# Side-chain replacements in a minibinder against a fungal tRNA deaminase

The target is a fungal tRNA(adenine(34)) deaminase, with this sequence: MDTGSPHLRWMEEAMTMAEEALAAGEVPVGCVFVREGSIIARARNRTNELRNATRHAELEAIDSILRDKELTSTISKYPLSNTMLYVTVEPCMMCASALRQMGIKEVYYGCGNDRFGGCGSVLGVNEMLDHPSHPPYRAIGGYLREEAILILRRFYITENTNAPVPKSKANRVLKTEILP

The starting design is a helical minibinder of 63 residues: DEIDELRELLEELIEADEEDQEEALDKFMEKAKELLKKNKGDKEISTKVMDILLEYFYYQIKN

Computed backbone of the complex, before any changes:
Amino acid sequence: MDTGSPHLRWMEEAMTMAEEALAAGEVPVGCVFVREGSIIARARNRTNELRNATRHAELEAIDSILRDKELTSTISKYPLSNTMLYVTVEPCMMCASALRQMGIKEVYYGCGNDRFGGCGSVLGVNEMLDHPSHPPYRAIGGYLREEAILILRRFYITENTNAPVPKSKANRVLKTEILP
Amino acid sequence: DEIDELRELLEELIEADEEDQEEALDKFMEKAKELLKKNKGDKEISTKVMDILLEYFYYQIKN
Repeated sequence: MDTGSPHLRWMEEAMTMAEEALAAGEVPVGCVFVREGSIIARARNRTNELRNATRHAELEAIDSILRDKELTSTISKYPLSNTMLYVTVEPCMMCASALRQMGIKEVYYGCGNDRFGGCGSVLGVNEMLDHPSHPPYRAIGGYLREEAILILRRFYITENTNAPVPKSKANRVLKTEILP
Repeated sequence: DEIDELRELLEELIEADEEDQEEALDKFMEKAKELLKKNKGDKEISTKVMDILLEYFYYQIKN
């Protein structure tokens, strides 16, 4: 991994947001959206805080972009045109579809999303599917991949302290599957 | 018909109470994944599934 890469520096900003999520007892996923060399939005996972299982970091940041008149007043058909996404975990299929239909330029991510990853791990929603209206986009993983994996492991090993009511058997199974 | 089932799961997800949302989301996403894998290369089905995923994305922004 090239430590001098501009993509690496943006991914470090996304990791900072993931660390904020960890400190808040959330699944540690963070992201930044970059346009013309500037961060136009940053977000972290807030599913427990907002009590909404679907409020992933990407959705939070996109919501903020779409609500900001200065960011959207000159945007054409594609509200994420000329925009790069840096996210610590591969976008899920829902987010990958939304990013494509909103015209994202490129996506950079840390580690894969084995269960619902939409940028290659499960399916290539970003580029493998032939959509009649919306061009594909590239999604490149591996930027701070080990760090992204380690922060996720820290979260799942320590349990979610912001949800004191015991969760389903899935949490127990996940703990037993964490092996070096 | 399987597209209709996915839309029914979407409706269940939208109407789910806070305590049921995680399970409803898992069912919806697993069905979407199943349809995309099963119908890999079928552009019409893949487009419909992607559009349904986008419907839920916009629902969350609106609400």

The site combines helices and loops. The target's helices supply a largely hydrophobic surface that includes Leu59, Ile62, Met93, Met94, Ala98 and Met102. Its loops add a polar stretch from Arg51 to His56, the pair Arg115 and Phe116, and a segment from Val122 to Pro132. The binder meets this site with its second and third helices.

None of these binders has been made or assayed, so every structure and every effect on binding is a prediction. Each candidate carries one or two replacements in the binder and is compared with the current lead, the best design up to that point.

## Glycine in place of Thr47

Thr47, on the binder's third helix, rests against the target's His131 and Pro132. Predicted binding strength for the glycine variant is higher than for the starting design, and it becomes the current lead.

Gly47 only grazes target residues Asp130, His131 and Pro132, while binder Met50 trades contact with the target's Leu129 for packing against Ser97. Glycine usually costs a helix some stability, but here removing the side chain may let the helix settle more comfortably against the loop.

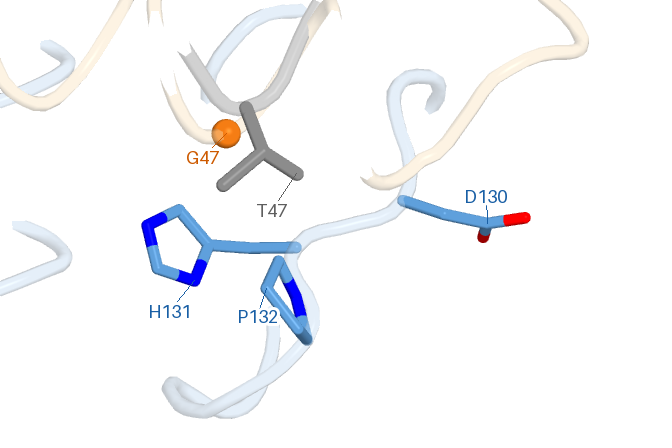
Glycine (orange) in place of Thr47 (gray), with target residues Asp130, His131 and Pro132 in blue. Only one of the repeated predictions is pictured each time, with dashes for its possible hydrogen bonds; only those that persist from model to model count as bonds in the text.

## Asparagine in place of Asp26

Asp26, on the second helix, forms a salt bridge with the target's Arg115. Think of asparagine as a neutral replacement for predicted binding; the lead stays as it is.

Asn26 hydrogen-bonds to the same arginine, which suggests that a polar partner suffices here without a formal charge.

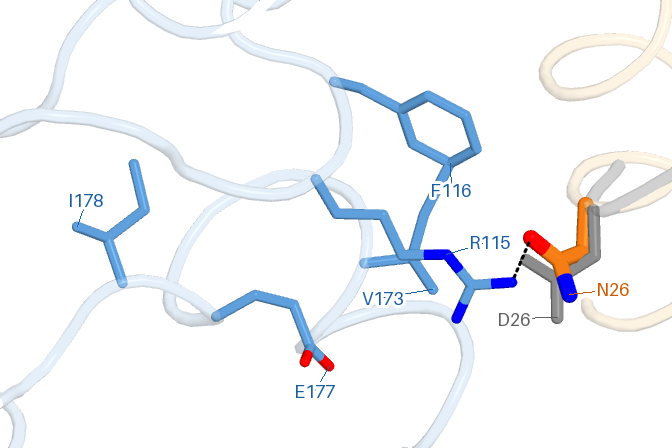
Asparagine in place of Asp26, shown with target residues including Arg115 and Phe116.

## Methionine in place of Glu22

Glu22, also on the second helix, has no persistent contact with the target. Methionine appears to have little effect on modelled binding and is not carried forward.

Met22 lies against the target's Ala53, but binder Leu25 loses its own contact with that alanine. One small contact may simply substitute for another.

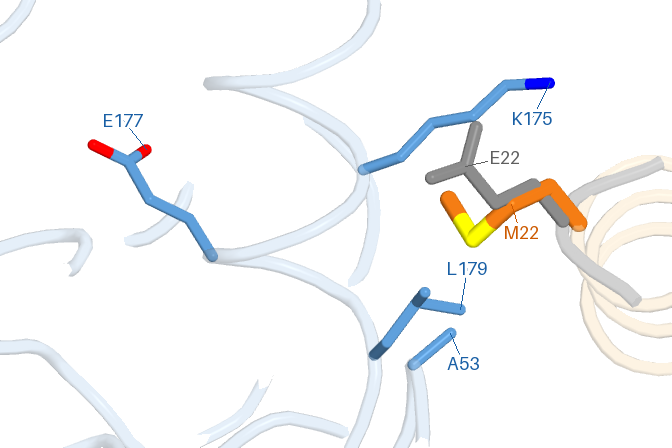
Methionine in place of Glu22, with the target's Ala53, Lys175, Glu177 and Leu179.

## Alanine in place of Phe57

Phe57, on the third helix, sits among the target's Leu59, Ile62, Met94, Ala98 and Met102. Computed binding strength for the alanine variant is far lower than for the current lead.

Ala57 makes only glancing contact with target residues Leu59, Met94 and Ala98. A methyl group cannot fill the space of a phenyl ring, so a hydrophobic pocket is probably left vacant. New contacts elsewhere, including binder Ile61 against target Leu66, do not compensate.

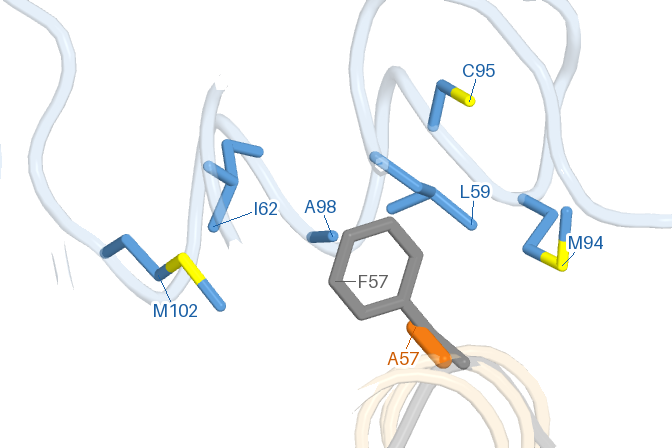
Alanine in place of Phe57, among the target's Leu59, Ile62, Met94, Cys95, Ala98 and Met102.

## Methionine in place of Leu36

Leu36, on the second helix, packs against the target's Leu123 and Leu129. Think of methionine as a downgrade to predicted binding.

Met36 reaches the same leucines, and binder Met50 regains target Leu129, but the binder's Leu25 and Glu30 slip away from the target's Ala53 and Phe116, respectively. The more flexible side chain may hold this helix less firmly.

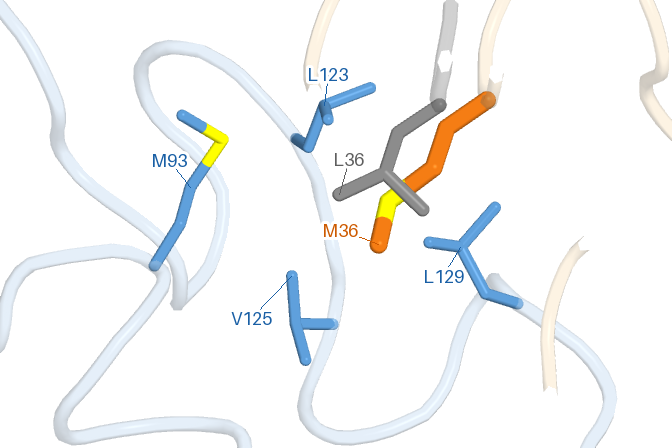
Methionine in place of Leu36, beside the target's Met93, Leu123, Val125 and Leu129.

## Serine in place of Leu36 and aspartate in place of Leu53

Leu36 meets the target's Leu123 and Leu129, while Leu53, on the third helix, lies against its Met94 and Ser97. The pair of replacements appears to impair modelled binding severely.

The binder can no longer be placed on the target with confidence, so its new contacts are unknown. Burying a hydroxyl and a carboxylate against mostly nonpolar surface is likely to be costly, though the loss cannot be divided between them.

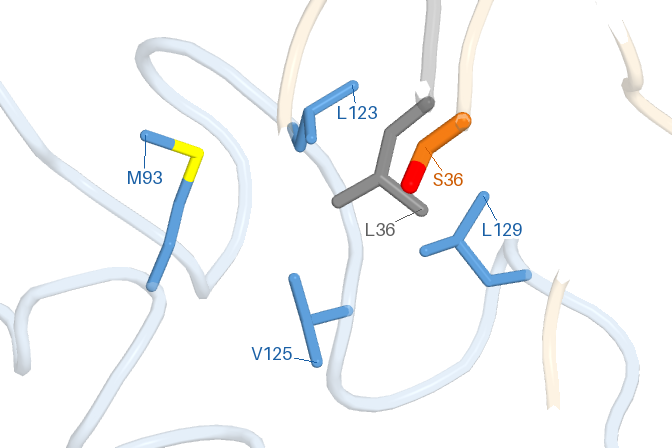
Serine in place of Leu36, with the target's Met93, Leu123, Val125 and Leu129.

## Methionine in place of Leu53 and glutamate in place of Gln60

Leu53 touches the target's Met94 and Ser97. Gln60, further along the third helix, hydrogen-bonds to the target's Asn52 and Thr54, makes a backbone hydrogen bond with Arg55, and packs against Thr54 and Leu59. Predicted binding strength for this candidate is lower than for the current lead.

Met53 lies against target Met93 and Met94, and Glu60 keeps the glutamine's contacts. Binder Glu18, however, loses its salt bridge with target Arg51. Either the added flexibility or the added charge could be responsible.

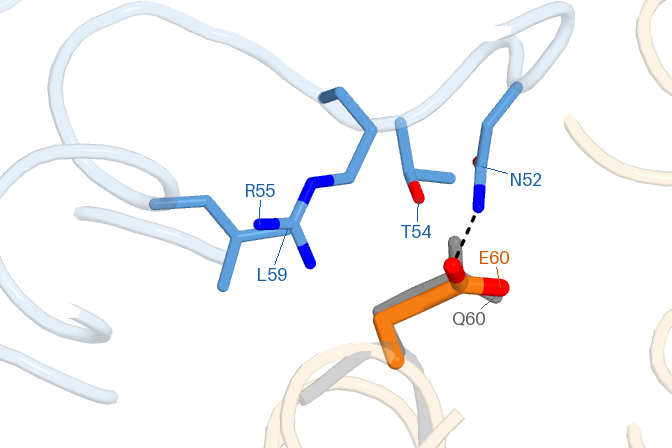
Glutamate in place of Gln60, near the target's Asn52, Thr54, Arg55 and Leu59.

## Serine in place of Asp51

Asp51, on the third helix, hydrogen-bonds to the target's His131. Think of serine as a step down in expected binding.

Ser51 loses that bond and merely brushes target Gln101. Its shorter side chain probably cannot reach the histidine ring.

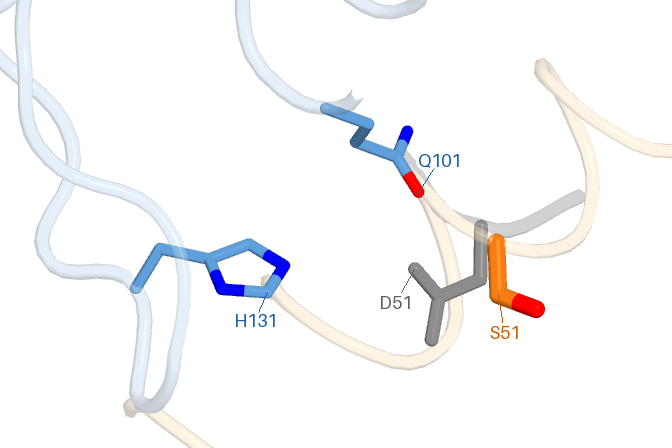
Serine in place of Asp51, with the target's Gln101 and His131.

## Tyrosine in place of Glu30

Glu30, on the second helix, forms a salt bridge with the target's Arg115 and leans on Phe116. Tyrosine appears to weaken computed binding.

Tyr30 gives up the salt bridge and hardly meets the target's phenylalanine. The likely problem is that an ion pair is lost with no aromatic packing to replace it.

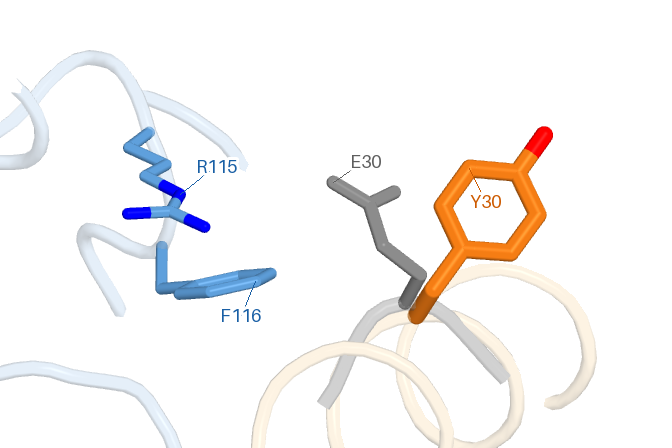
Tyrosine in place of Glu30, beside the target's Arg115 and Phe116.

## Histidine in place of Lys37

Lys37, on the second helix, lies against the target's Leu123. Modelled binding strength for the histidine variant falls below that of the current lead.

His37 retains the contact, but the binder's Leu25 and Met29 lose touch with the target's Ala53 and Met94, respectively. A rigid ring may fit less easily than lysine's pliable chain, shifting the helix.

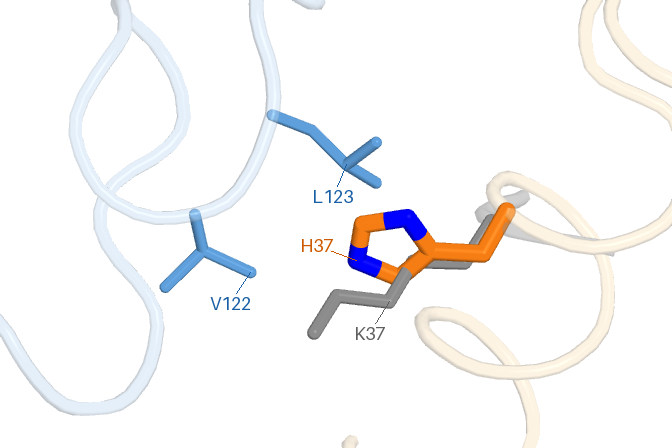
Histidine in place of Lys37, near the target's Val122 and Leu123.

## Glutamine in place of Gly47

Gly47 only skims the target's Asp130, His131 and Pro132. Think of glutamine as a downgrade to predicted binding.

Gln47 presses against the target's His131 and Pro132, as threonine did, and the hydrogen bond from binder Asp51 to His131 disappears. Since both larger residues fare worse than glycine, there is probably little room beside this loop.

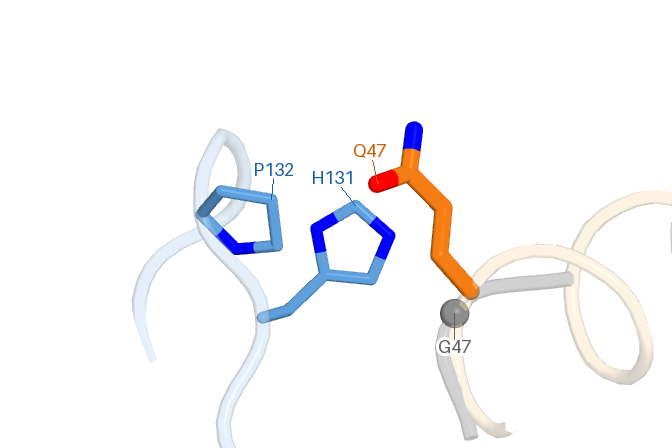
Glutamine in place of Gly47, with the target's His131 and Pro132.

## Tyrosine in place of Glu22

Glu22 still lacks a steady partner on the target. Tyrosine appears to leave computed binding about the same, and the lead keeps glutamate.

Tyr22 packs against the target's Thr47 and Ala53 and hydrogen-bonds to Asn48, while binder Gln21 bonds to the Ala53 backbone. These contacts bring no evident benefit, perhaps because they lie at the rim, where water competes for them.

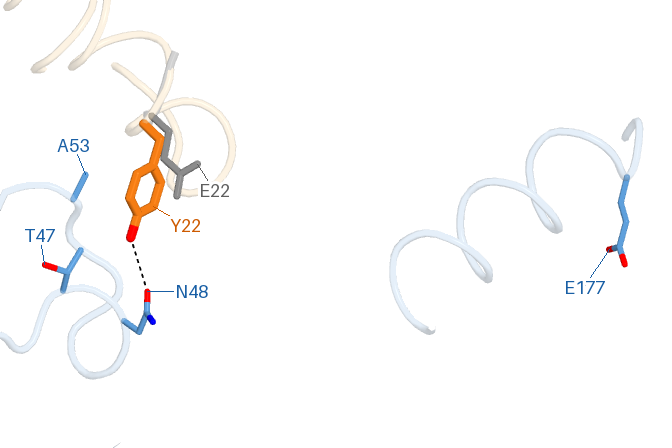
Tyrosine in place of Glu22, beside the target's Thr47, Asn48, Ala53 and Glu177.

## Aspartate in place of Gln60

Gln60 combines hydrogen bonds to the target's Asn52, Thr54 and Arg55 with packing against Thr54 and Leu59. Expected binding strength for the aspartate variant is lower than for the current lead.

Asp60 keeps the bond to target Asn52 and gains a salt bridge with Arg55, but loses Thr54 and Leu59. Binder Phe57 also parts from target Met94. The longer, neutral amide seems to suit this spot better, a reading compatible with the earlier glutamate candidate.

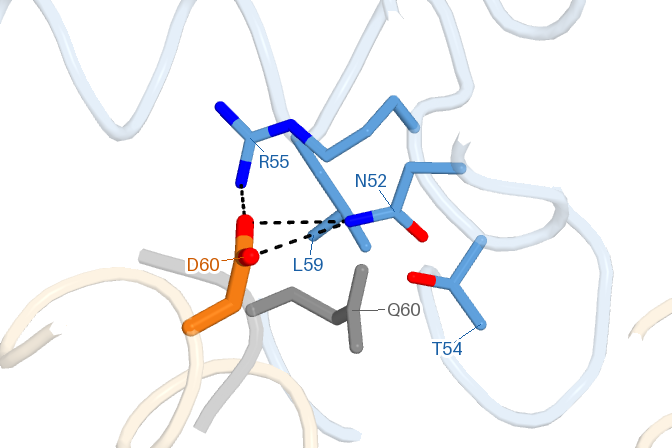
Aspartate in place of Gln60, with the target's Asn52, Thr54, Arg55 and Leu59.

## Lysine in place of Glu22

This replacement reverses the charge of a side chain with no lasting target contact. Think of lysine as neutral for predicted binding; it is not retained.

Lys22 brings its positive charge near the target's Arg115 without apparent penalty. Tolerance of methionine, tyrosine and lysine alike suggests that this position contributes little.

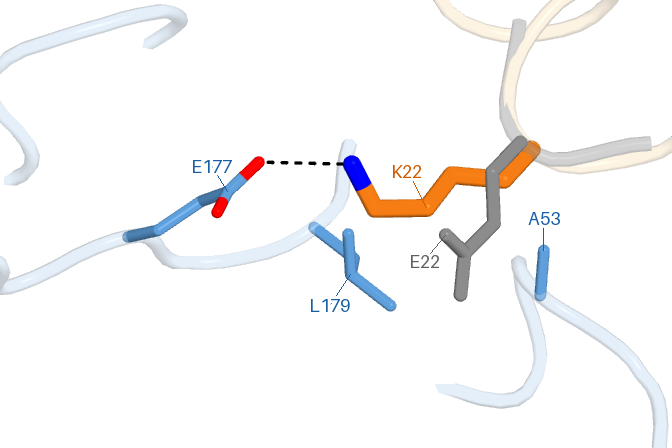
Lysine in place of Glu22, with the target's Ala53, Glu177 and Leu179.

## Phenylalanine in place of both Leu25 and Leu36

On the second helix, Leu25 touches the target's Ala53 and Thr54, and Leu36 its Leu123 and Leu129. Together the replacements appear to improve modelled binding, and this candidate becomes the current lead.

Phe25 reaches target residues Thr54, His56 and Met94, while Phe36 adds Met93 and Val125 to the leucines already engaged. The binder's Met29 and Met50 pick up the target's Cys92 and Leu129, respectively, and binder Gln21 bonds to the backbone of target Ala53. Broad, rigid rings plausibly fill the interface more completely, although neither can be credited alone.

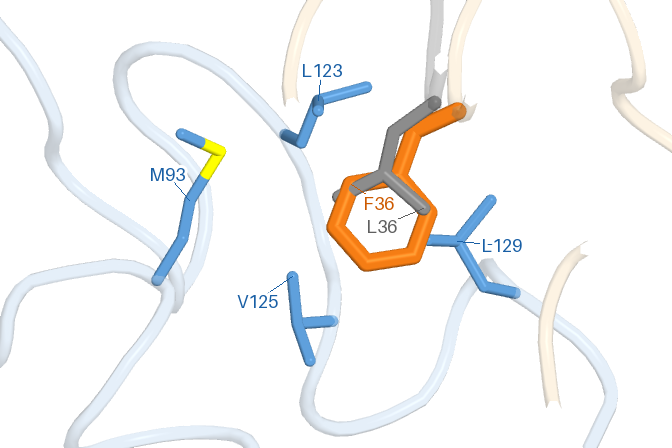
Phenylalanine in place of Leu36, among the target's Met93, Leu123, Val125 and Leu129.

## Valine in place of Leu54

Leu54, on the third helix, rests on the target's Ala98 and Gln101. Predicted binding strength for the valine variant exceeds that of the current lead, which it now succeeds.

Val54 keeps these partners and adds target Ser97. The binder's Glu44 meets target Pro132 and its Tyr58 hydrogen-bonds to target Gln101, although Met50 loses backbone hydrogen bonds to the target and Gln60 some packing. A compact side chain may nest better against the opposing helix.

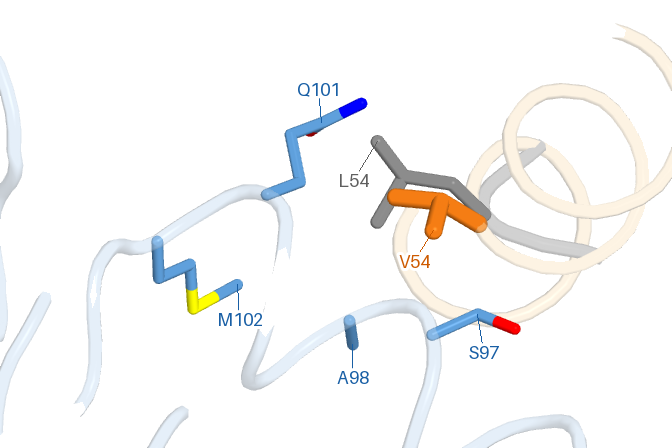
Valine in place of Leu54, facing the target's Ser97, Ala98, Gln101 and Met102.

## Serine in place of Lys43

Lys43, early in the third helix, lies against the target's Asp130 and Pro132. Think of serine as an upgrade to computed binding; the candidate takes over as the current lead.

Ser43 touches only target Asp130, and the contacts just gained by binder Glu44 and Tyr58 disappear. The contacts do not explain the improvement, though less bulk near this loop may help, as at position 47.

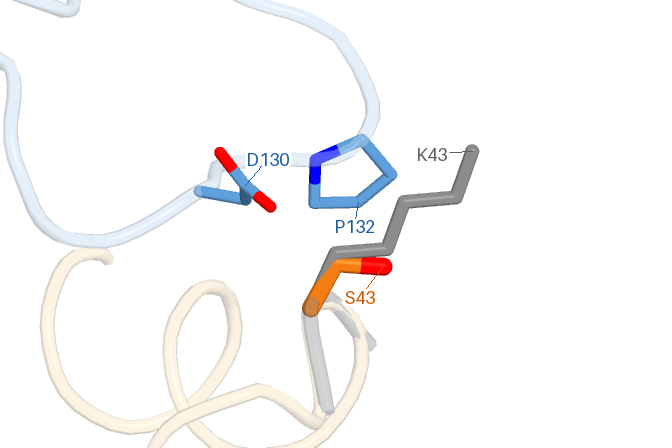
Serine in place of Lys43, beside the target's Asp130 and Pro132.

## Threonine in place of Ile61

Ile61, near the end of the third helix, packs against the target's Leu59 and Asp63. Threonine appears to impair predicted binding, so isoleucine stays.

Thr61 only brushes target Asp63 and Arg67. Binder Tyr58 regains target Gln101, but the binder's Tyr56 and Phe57 both lose target Met94, and Phe57 also loses Cys95. The smaller, more polar residue probably loosens the neighbouring aromatic packing.

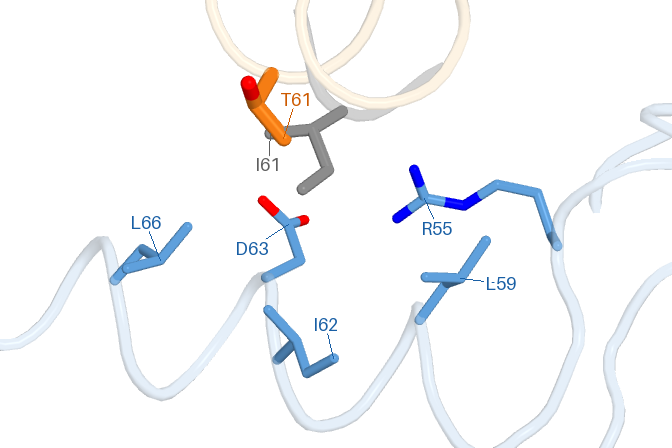
Threonine in place of Ile61, with the target's Arg55, Leu59, Ile62, Asp63 and Leu66.

## The final design

The best design overall is the candidate that introduced Ser43: DEIDELRELLEELIEADEEDQEEAFDKFMEKAKELFKKNKGDSEISGKVMDILVEYFYYQIKN

It carries phenylalanine in place of Leu25 and Leu36, serine in place of Lys43, glycine in place of Thr47 and valine in place of Leu54. Its interface is modelled with confidence, and its predicted binding is far better than that of the starting design.

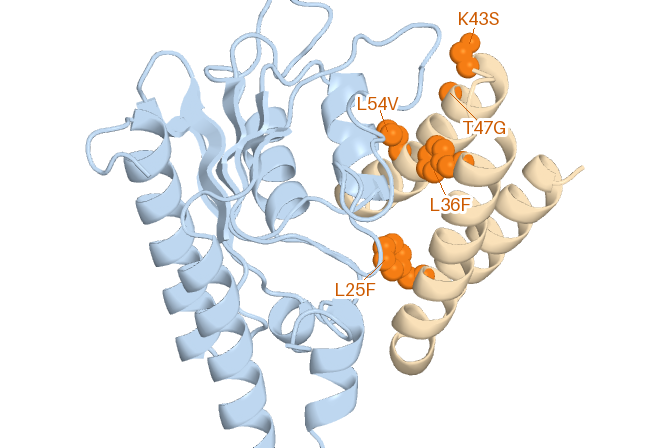
The final complex, with the target in pale blue, the binder in pale orange and the side chains that differ from the start as orange spheres.

## What this target wants from a binder

The predictions favor a well-filled hydrophobic centre. Binder position 57 needs a large nonpolar group such as phenylalanine in the pocket formed by the target's Leu59, Ile62, Met94, Ala98 and Met102, supported by isoleucine at 61 and a compact valine at 54. Phenylalanines at 25 and 36, favored as a pair, extend the packing from the target's Thr54 and Met94 to its Leu123 and Leu129. The binder's Met29, Met50, Leu53 and Tyr56 complete this surface.

Around that centre, the models favor particular polar partners: Glu30 for the target's Arg115, Asp51 for its His131, and Gln60 for the loop around its Thr54. Binder position 26 accepts aspartate or asparagine, and position 22 tolerates varied chemistry. Facing the target's Asp130 to Pro132, small residues are preferred, with serine at 43 and glycine at 47.

The predictions argue against shrinking Phe57 or Ile61, making positions 36 and 53 polar together, crowding position 47, or shortening the polar side chains at 51 and 60. They also disfavor tyrosine at 30, methionine at 36 and histidine at 37.